# Interface substitutions in a nanobody against a Serratia DUF1801 protein

An arginine projects from a helix of the Serratia DUF1801 domain-containing protein, offering a binder both a charged tip and a long aliphatic stem. Substitutions in a nanobody directed at this site are examined here. All structures and all shifts in binding come from computation, and none is an experimental measurement.

Target sequence: MVQQVRRIAAACGNGVTESVKYGGIMFAHSQFFCGVFAYRHHVTVEFGHGYRLADSHNQLEGSGQYRRHIKLHSPAEVKSKHLADYIQQAYALTTG

Starting nanobody: EVQLVESGGGLVQAGGSLRLSCVASGIGSDVDSVAWYRQPPGNERDWVATIIDDNIYYADSVKGRFTVSRDNAKNTLYLQMNSLEPEDTATYYCWDFLEDIWGQGTLVTVSS

Residues are numbered sequentially along each chain, not by an antibody scheme. In the starting model, the nanobody's CDR3 loop gathers around target Arg7, Ile8 and Ala11. CDR1 forms salt bridges to target Lys79, CDR2 meets target Ala11, Ala84 and Gln88, and the framework reaches target Ala10, Gly13 and Asn14. Each variant is made from, and compared with, the best design so far, called the reference.

## The CDR loops around target Arg7, Lys79 and Gln88

Changing glutamate 99 to threonine lowers computed binding. This CDR3 glutamate only grazes target Arg7, yet the variant has no reliable pose. Losing a negative charge near the arginine may matter, but so marginal a contact does not explain the result.

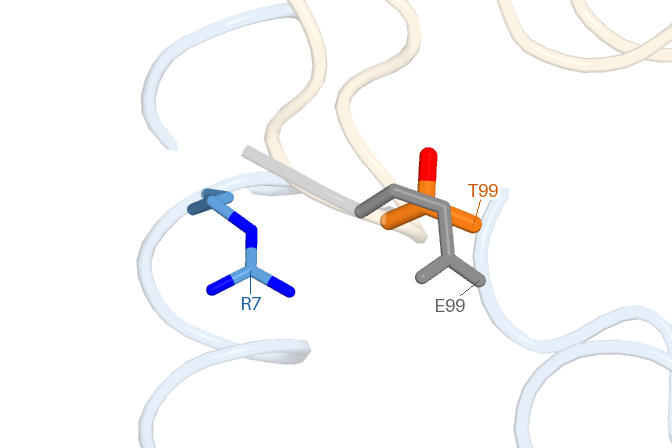
Glutamate 99 to threonine beside target Arg7, with the old side chain in gray, the new one in orange and the target residue in blue. Throughout, dashed lines are the polar contacts of just the one model drawn; some don't hold up in repeat predictions, and the text doesn't count them.

Aspartate 32 to glutamate with aspartate 100 to glutamate is strongly disfavored by the calculation. In the reference, Asp32 of CDR1 forms a salt bridge with target Lys79, and Asp100 of CDR3 rests against target Arg7. The variant cannot be placed confidently. Both charges are retained, which suggests that extra length is poorly tolerated at one or both positions.

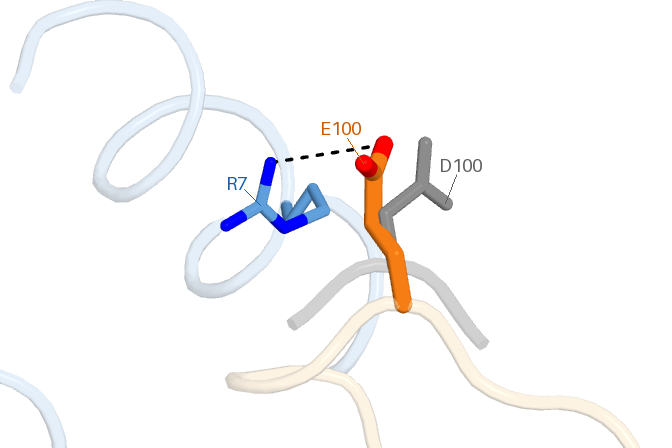
Aspartate 100 to glutamate, shown with target Arg7.

With aspartate 30 to asparagine, isoleucine 52 to leucine and glutamate 99 to aspartate, computed binding goes down sharply. Asn30 lacks the charge that pairs the binder's Asp30 with target Lys79. Leucine moves the branch of the CDR2 side chain lying on target Ala84 and Gln88, and Asp99 shortens the acid near target Arg7. No dependable pose emerges, and the effects cannot be separated.

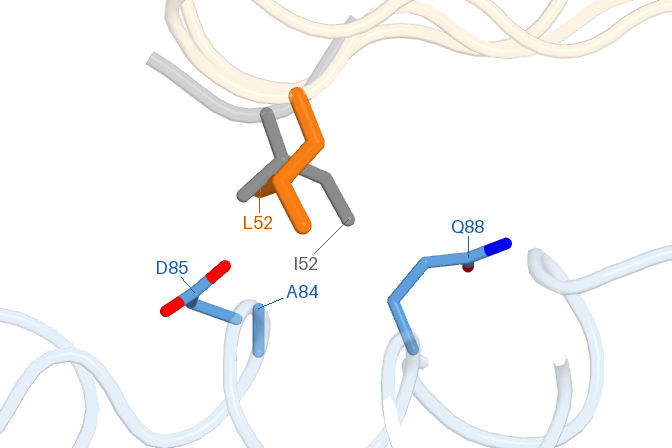
Isoleucine 52 to leucine, with target Ala84, Asp85 and Gln88.

The calculation disfavors aspartate 32 to serine combined with asparagine 55 to tyrosine. Serine cannot keep the salt bridge to target Lys79, while tyrosine adds a bulky ring where CDR2 only brushes target Asp85. Either could be responsible, and the new contacts are uncertain.

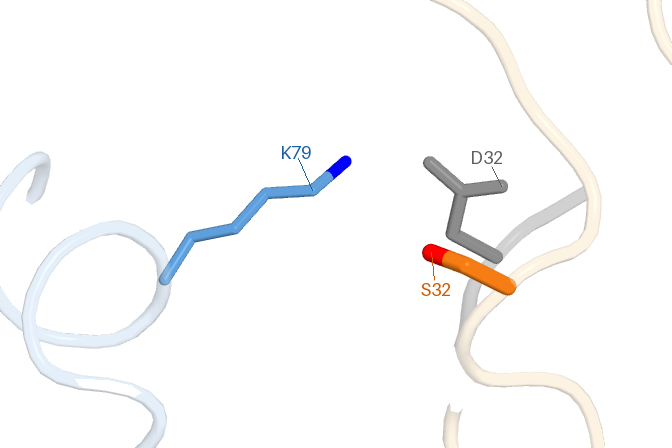
Aspartate 32 to serine near target Lys79.

Leucine 98 to aspartate produces a large drop in computed binding. The binder's Leu98 hydrogen-bonds to target Arg7 through its backbone and lays its side chain against target Ile8. Although the variant has no trustworthy pose, a likely cost is that of stripping water from a carboxylate beside a hydrophobic residue.

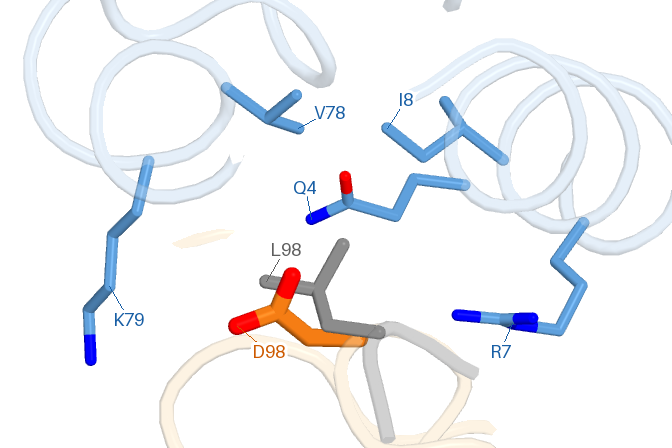
Leucine 98 to aspartate among target Gln4, Arg7, Ile8, Val78 and Lys79.

Isoleucine 52 to valine together with aspartate 100 to arginine is heavily disfavored. Valine offers less surface to target Ala84 and Gln88, and the new arginine would bring a positive charge next to target Arg7. Poorer packing and repulsion are both plausible, but the complex is too uncertain to distinguish them. The starting design remains the reference.

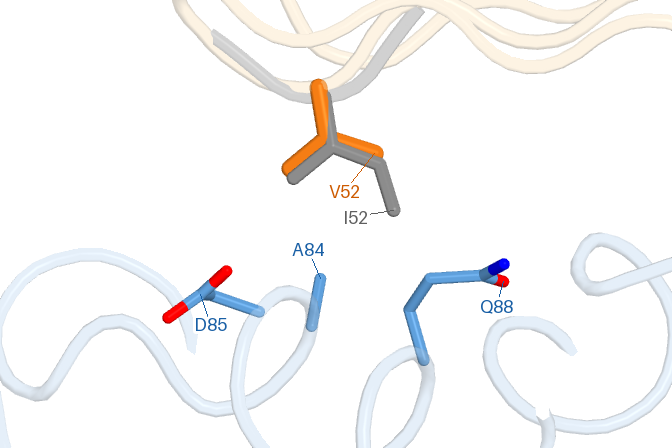
Isoleucine 52 to valine, with the variant laid onto the earlier design's pose beside target Ala84, Asp85 and Gln88.

## The His82 edge, the Ile8 patch and adjoining binder loops

Aspartate 53 to glutamate with leucine 98 to isoleucine raises computed binding. In CDR2, Asp53 scarcely reaches target His82, whereas the longer Glu53 hydrogen-bonds to it and lies against it. In CDR3, Ile98 keeps the backbone bond to target Arg7 and the contact with Ile8, and also meets target Lys79. Either gain may contribute. The binder's Asp32 loses its salt bridge, so that pairing appears dispensable here. This variant becomes the reference.

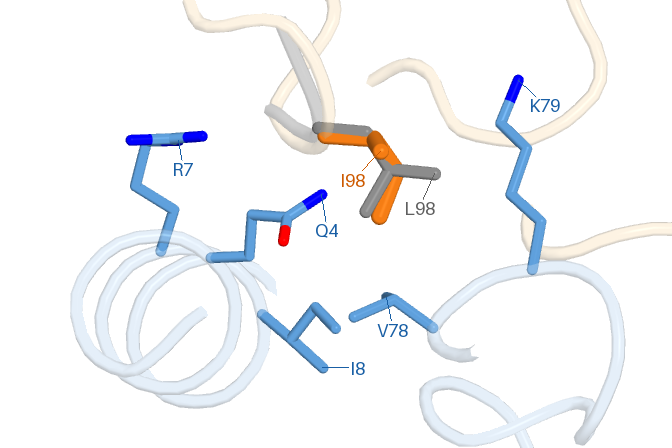
Leucine 98 to isoleucine, with target Gln4, Arg7, Ile8, Val78 and Lys79.

Valine 31 to threonine, valine 34 to isoleucine and isoleucine 56 to valine are together favored by the calculation. Positions 31 and 34 lie in CDR1 and position 56 in CDR2, and none makes a persistent target contact before or after. The contacts therefore offer no explanation, though an effect on loop shape is possible. All three substitutions are carried forward.

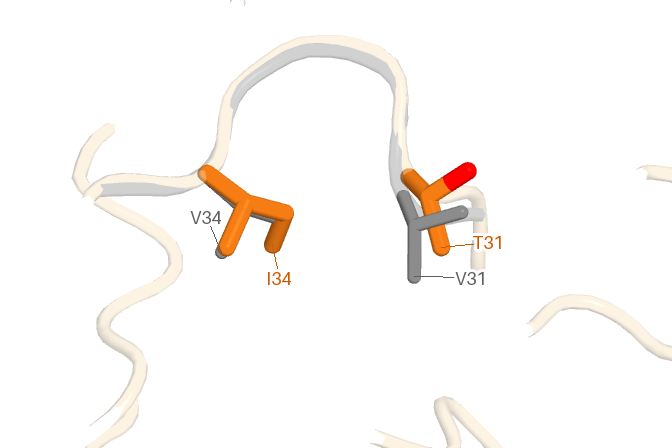
Valine 31 to threonine and valine 34 to isoleucine, with no target residue near enough to be drawn.

Combining aspartate 30 to glutamate, tyrosine 57 to glutamate and aspartate 100 to serine sends computed binding far down. In the reference, these binder positions meet target Lys79, Gln88 and Arg7, respectively. The variant lengthens a salt-bridging acid, exchanges a CDR2 aromatic ring for a charge and removes an acid beside the arginine. It has no reliable pose, and any of these changes could contribute.

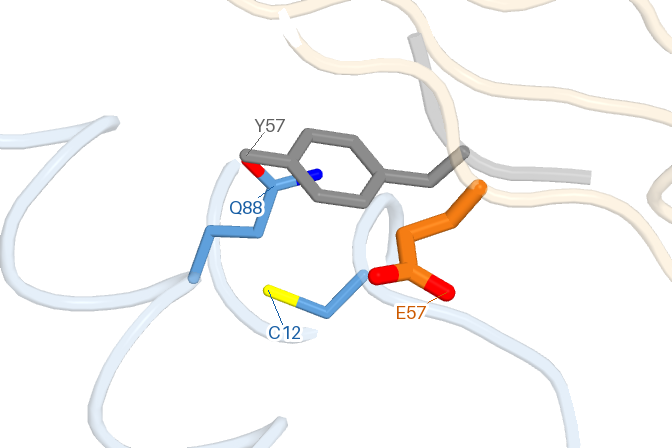
Tyrosine 57 to glutamate, shown with target Cys12 and Gln88.

A variant carrying aspartate 30 to glycine, isoleucine 98 to methionine and glutamate 99 to glycine is strongly disfavored. Gly30 gives up the salt bridge to target Lys79. Met98 retains target Arg7 and Ile8 but trades Lys79 for Val78, and Gly99 stays marginal. Elsewhere, the binder's Ile52 loses target Asp85, while the framework gains hydrogen bonds to target Ala10 and Asn14 and a contact with Cys12. Reduced engagement of the lysine, or the flexibility of the glycines, may outweigh those gains.

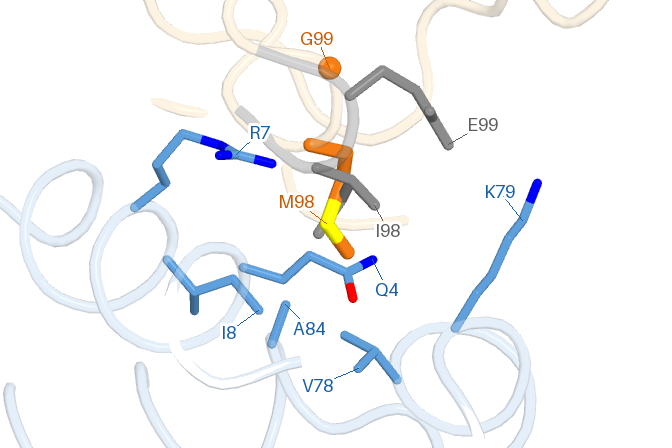
Isoleucine 98 to methionine and glutamate 99 to glycine, with target residues including Arg7, Ile8, Val78 and Lys79.

For isoleucine 52 to glutamate alone, computed binding falls steeply. In the current reference, Ile52 spans target Ala84, Asp85 and Gln88. The variant cannot be positioned with confidence, but glutamate would replace a hydrophobic contact with a negative charge close to the target's aspartate, a probable mismatch.

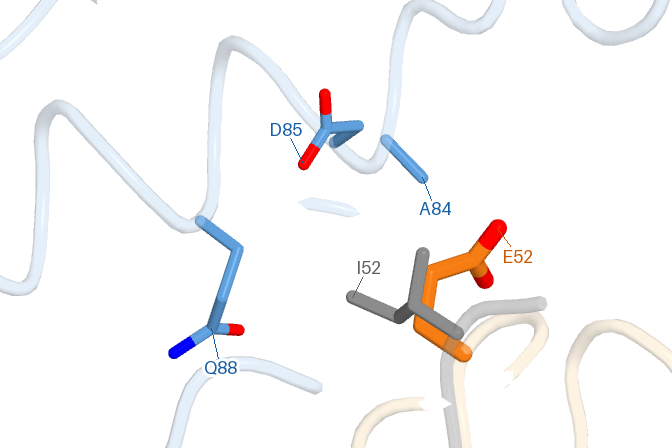
Isoleucine 52 to glutamate beside target Ala84, Asp85 and Gln88.

Glutamate 99 to glutamine leaves computed binding essentially unchanged. Both side chains only skim target Arg7, although the binder's Phe97 loses its packing against that arginine. Charge at position 99 thus seems unnecessary, and the earlier threonine result may instead reflect shape or backbone preference. The reference keeps Glu99.

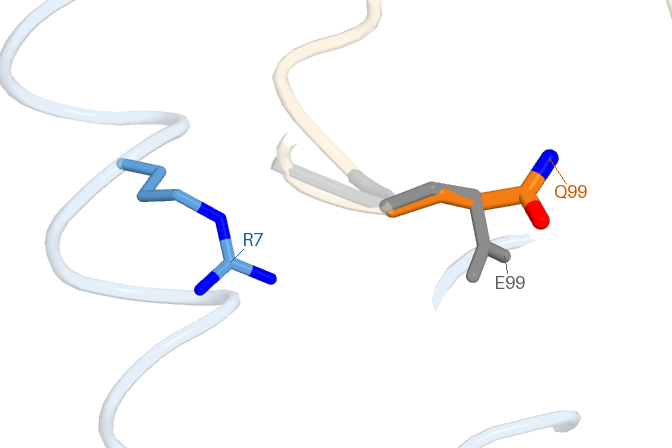
Glutamate 99 to glutamine near target Arg7.

## The helical faces at target Ala84 and Ala11

With serine 33 to tyrosine, computed binding goes up. Ser33 in CDR1 has no lasting contact with the target, whereas Tyr33 lies against target Lys79 and Ala84. The ring probably fills space that serine cannot reach, and it suits the aliphatic stem of a lysine and the methyl group of an alanine. The gain belongs to this single substitution, which joins the reference.

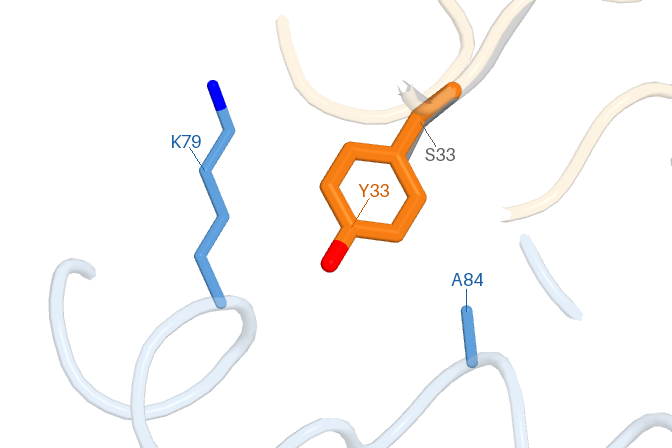
Serine 33 to tyrosine, with target Lys79 and Ala84.

Phenylalanine 97 to leucine is disfavored by a wide margin. The CDR3 ring covers target Arg7, Ile8 and Ala11, while leucine keeps only the Ala11 contact and the backbone bond to Arg7. Binder Thr50, Ile52 and Ile98 also lose packing against target Ala11, Gln88 and Ile8, respectively. A new salt bridge from binder Asp100 to target Arg7 does not compensate, suggesting that the ring helps seat the surrounding interface.

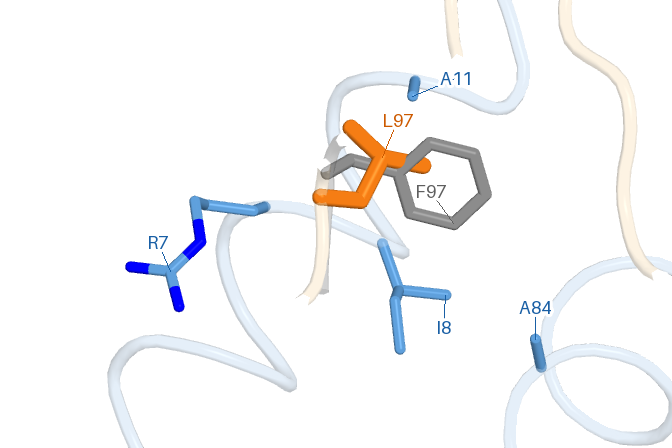
Phenylalanine 97 to leucine among target Arg7, Ile8, Ala11 and Ala84.

## CDR2 and its neighbors along target His82 to Gln88

Changing glutamate 53 to tyrosine brings computed binding down. Tyr53 still rests against target His82, but the hydrogen bond is gone. This points to a polar interaction with the histidine being worth more than contact alone.

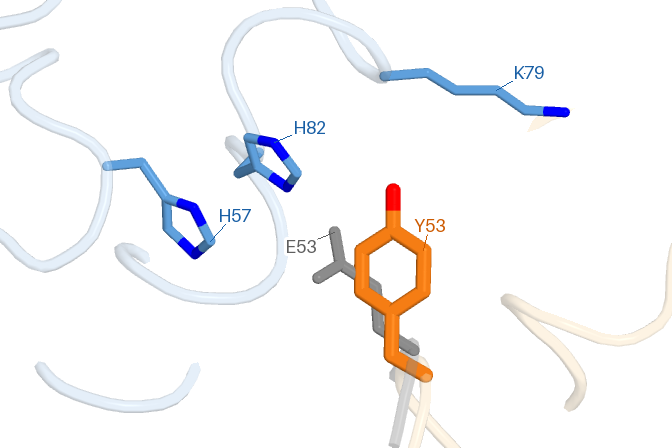
Glutamate 53 to tyrosine, shown with target His57, Lys79 and His82.

Isoleucine 52 to leucine paired with tryptophan 95 to histidine lowers computed binding greatly. Leu52 keeps target Ala84 and Gln88 but loses Asp85. In CDR3, the broad Trp95 ring lies against target Arg7, which the smaller histidine hardly reaches. Binder Thr50 also loses its packing on target Ala11, although binder Trp47 gains a hydrogen bond to that alanine's backbone and Asp100 a salt bridge to the arginine. Lost packing is a likely cause, but neither substitution is isolated.

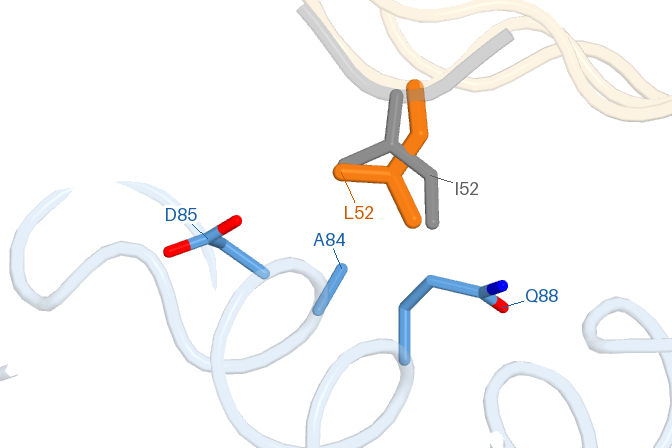
Isoleucine 52 to leucine next to target Ala84, Asp85 and Gln88.

Tyrosine 57 to histidine, isoleucine 98 to methionine and glutamate 99 to aspartate are jointly disfavored by the calculation. His57 still meets target Gln88, Met98 adds target Val78 to the contacts of isoleucine, and Asp99 stays at the fringe of target Arg7 while losing a faint contact with Lys79. These small differences do not account for the decline.

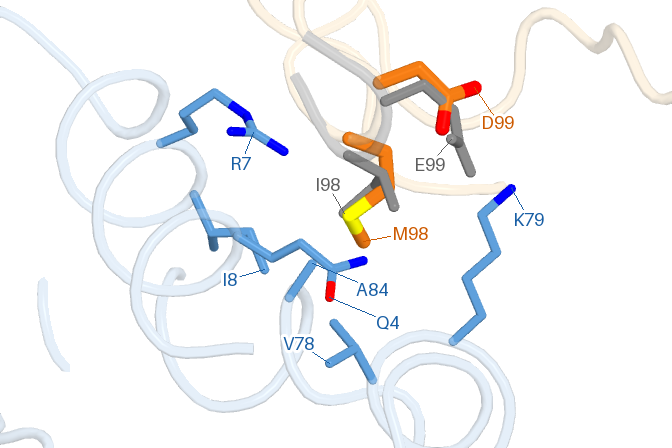
Isoleucine 98 to methionine and glutamate 99 to aspartate, with target residues including Arg7, Ile8, Val78 and Lys79.

With glycine 28 to serine, aspartate 30 to serine and glutamate 53 to leucine, computed binding goes down. In CDR1, position 28 loses a glancing contact with target Lys79, and position 30 loses its salt bridge. Leu53 cannot hydrogen-bond through its side chain and scarcely meets target His82. The missing polar interactions probably outweigh a new backbone hydrogen bond from binder Trp47 to target Asn14.

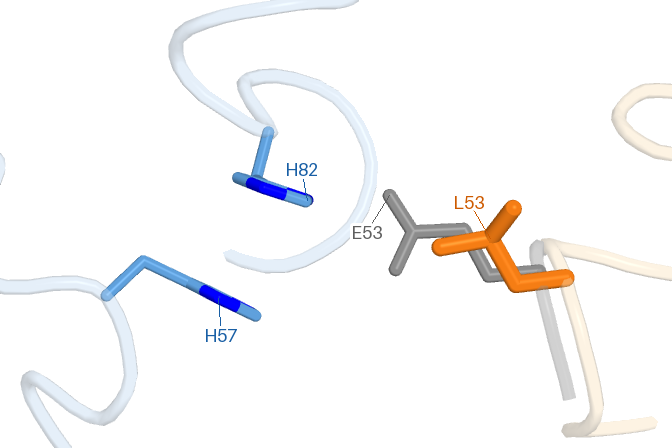
Glutamate 53 to leucine near target His57 and His82.

## The interface as a whole

The best design is the reference that acquires Tyr33, and its computed binding is far above that of the start. It carries valine 31 to threonine, serine 33 to tyrosine, valine 34 to isoleucine, aspartate 53 to glutamate, isoleucine 56 to valine and leucine 98 to isoleucine. Its interface is predicted with confidence.

Final nanobody: EVQLVESGGGLVQAGGSLRLSCVASGIGSDTDYIAWYRQPPGNERDWVATIIEDNVYYADSVKGRFTVSRDNAKNTLYLQMNSLEPEDTATYYCWDFIEDIWGQGTLVTVSS

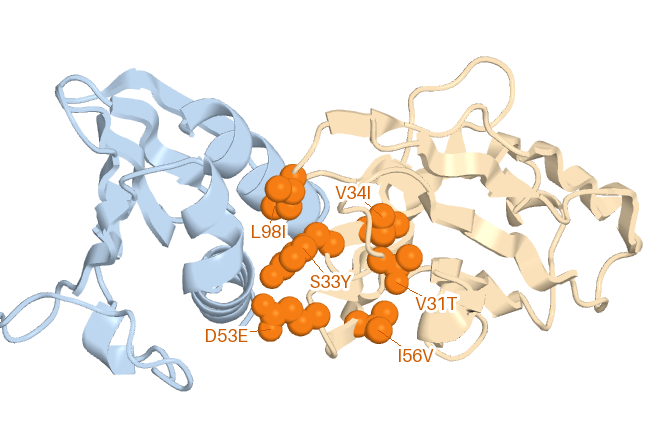
The whole final complex, with the target in pale blue, the binder in pale orange and side chains that differ from the start as orange spheres.

Around target Arg7, Ile8 and Ala11, the predictions favor an aromatic and hydrophobic CDR3. Phe97 has the clearest support, accompanied by a large ring at 95 and a branched aliphatic residue at 98, with the backbones of 97 and 98 bonding to the arginine. Binder Thr50 and Trp47 extend the contact from target Ala11 to Asn14. Across target Lys79, Ala84 and Gln88, the favored design presents Tyr33, Ile52 and Tyr57.

Among polar contacts, the predictions favor a glutamate at binder position 53 that can hydrogen-bond to target His82. They also support keeping Asp30 opposite target Lys79 and Asp100 beside target Arg7, although neither is varied alone. Position 99 accepts glutamine, but threonine is disfavored. The changes most clearly worth avoiding, by the calculation, are an acid at the hydrophobic binder positions 52 or 98, a smaller aliphatic side chain in place of the ring at 97, and loss of the hydrogen bond at 53.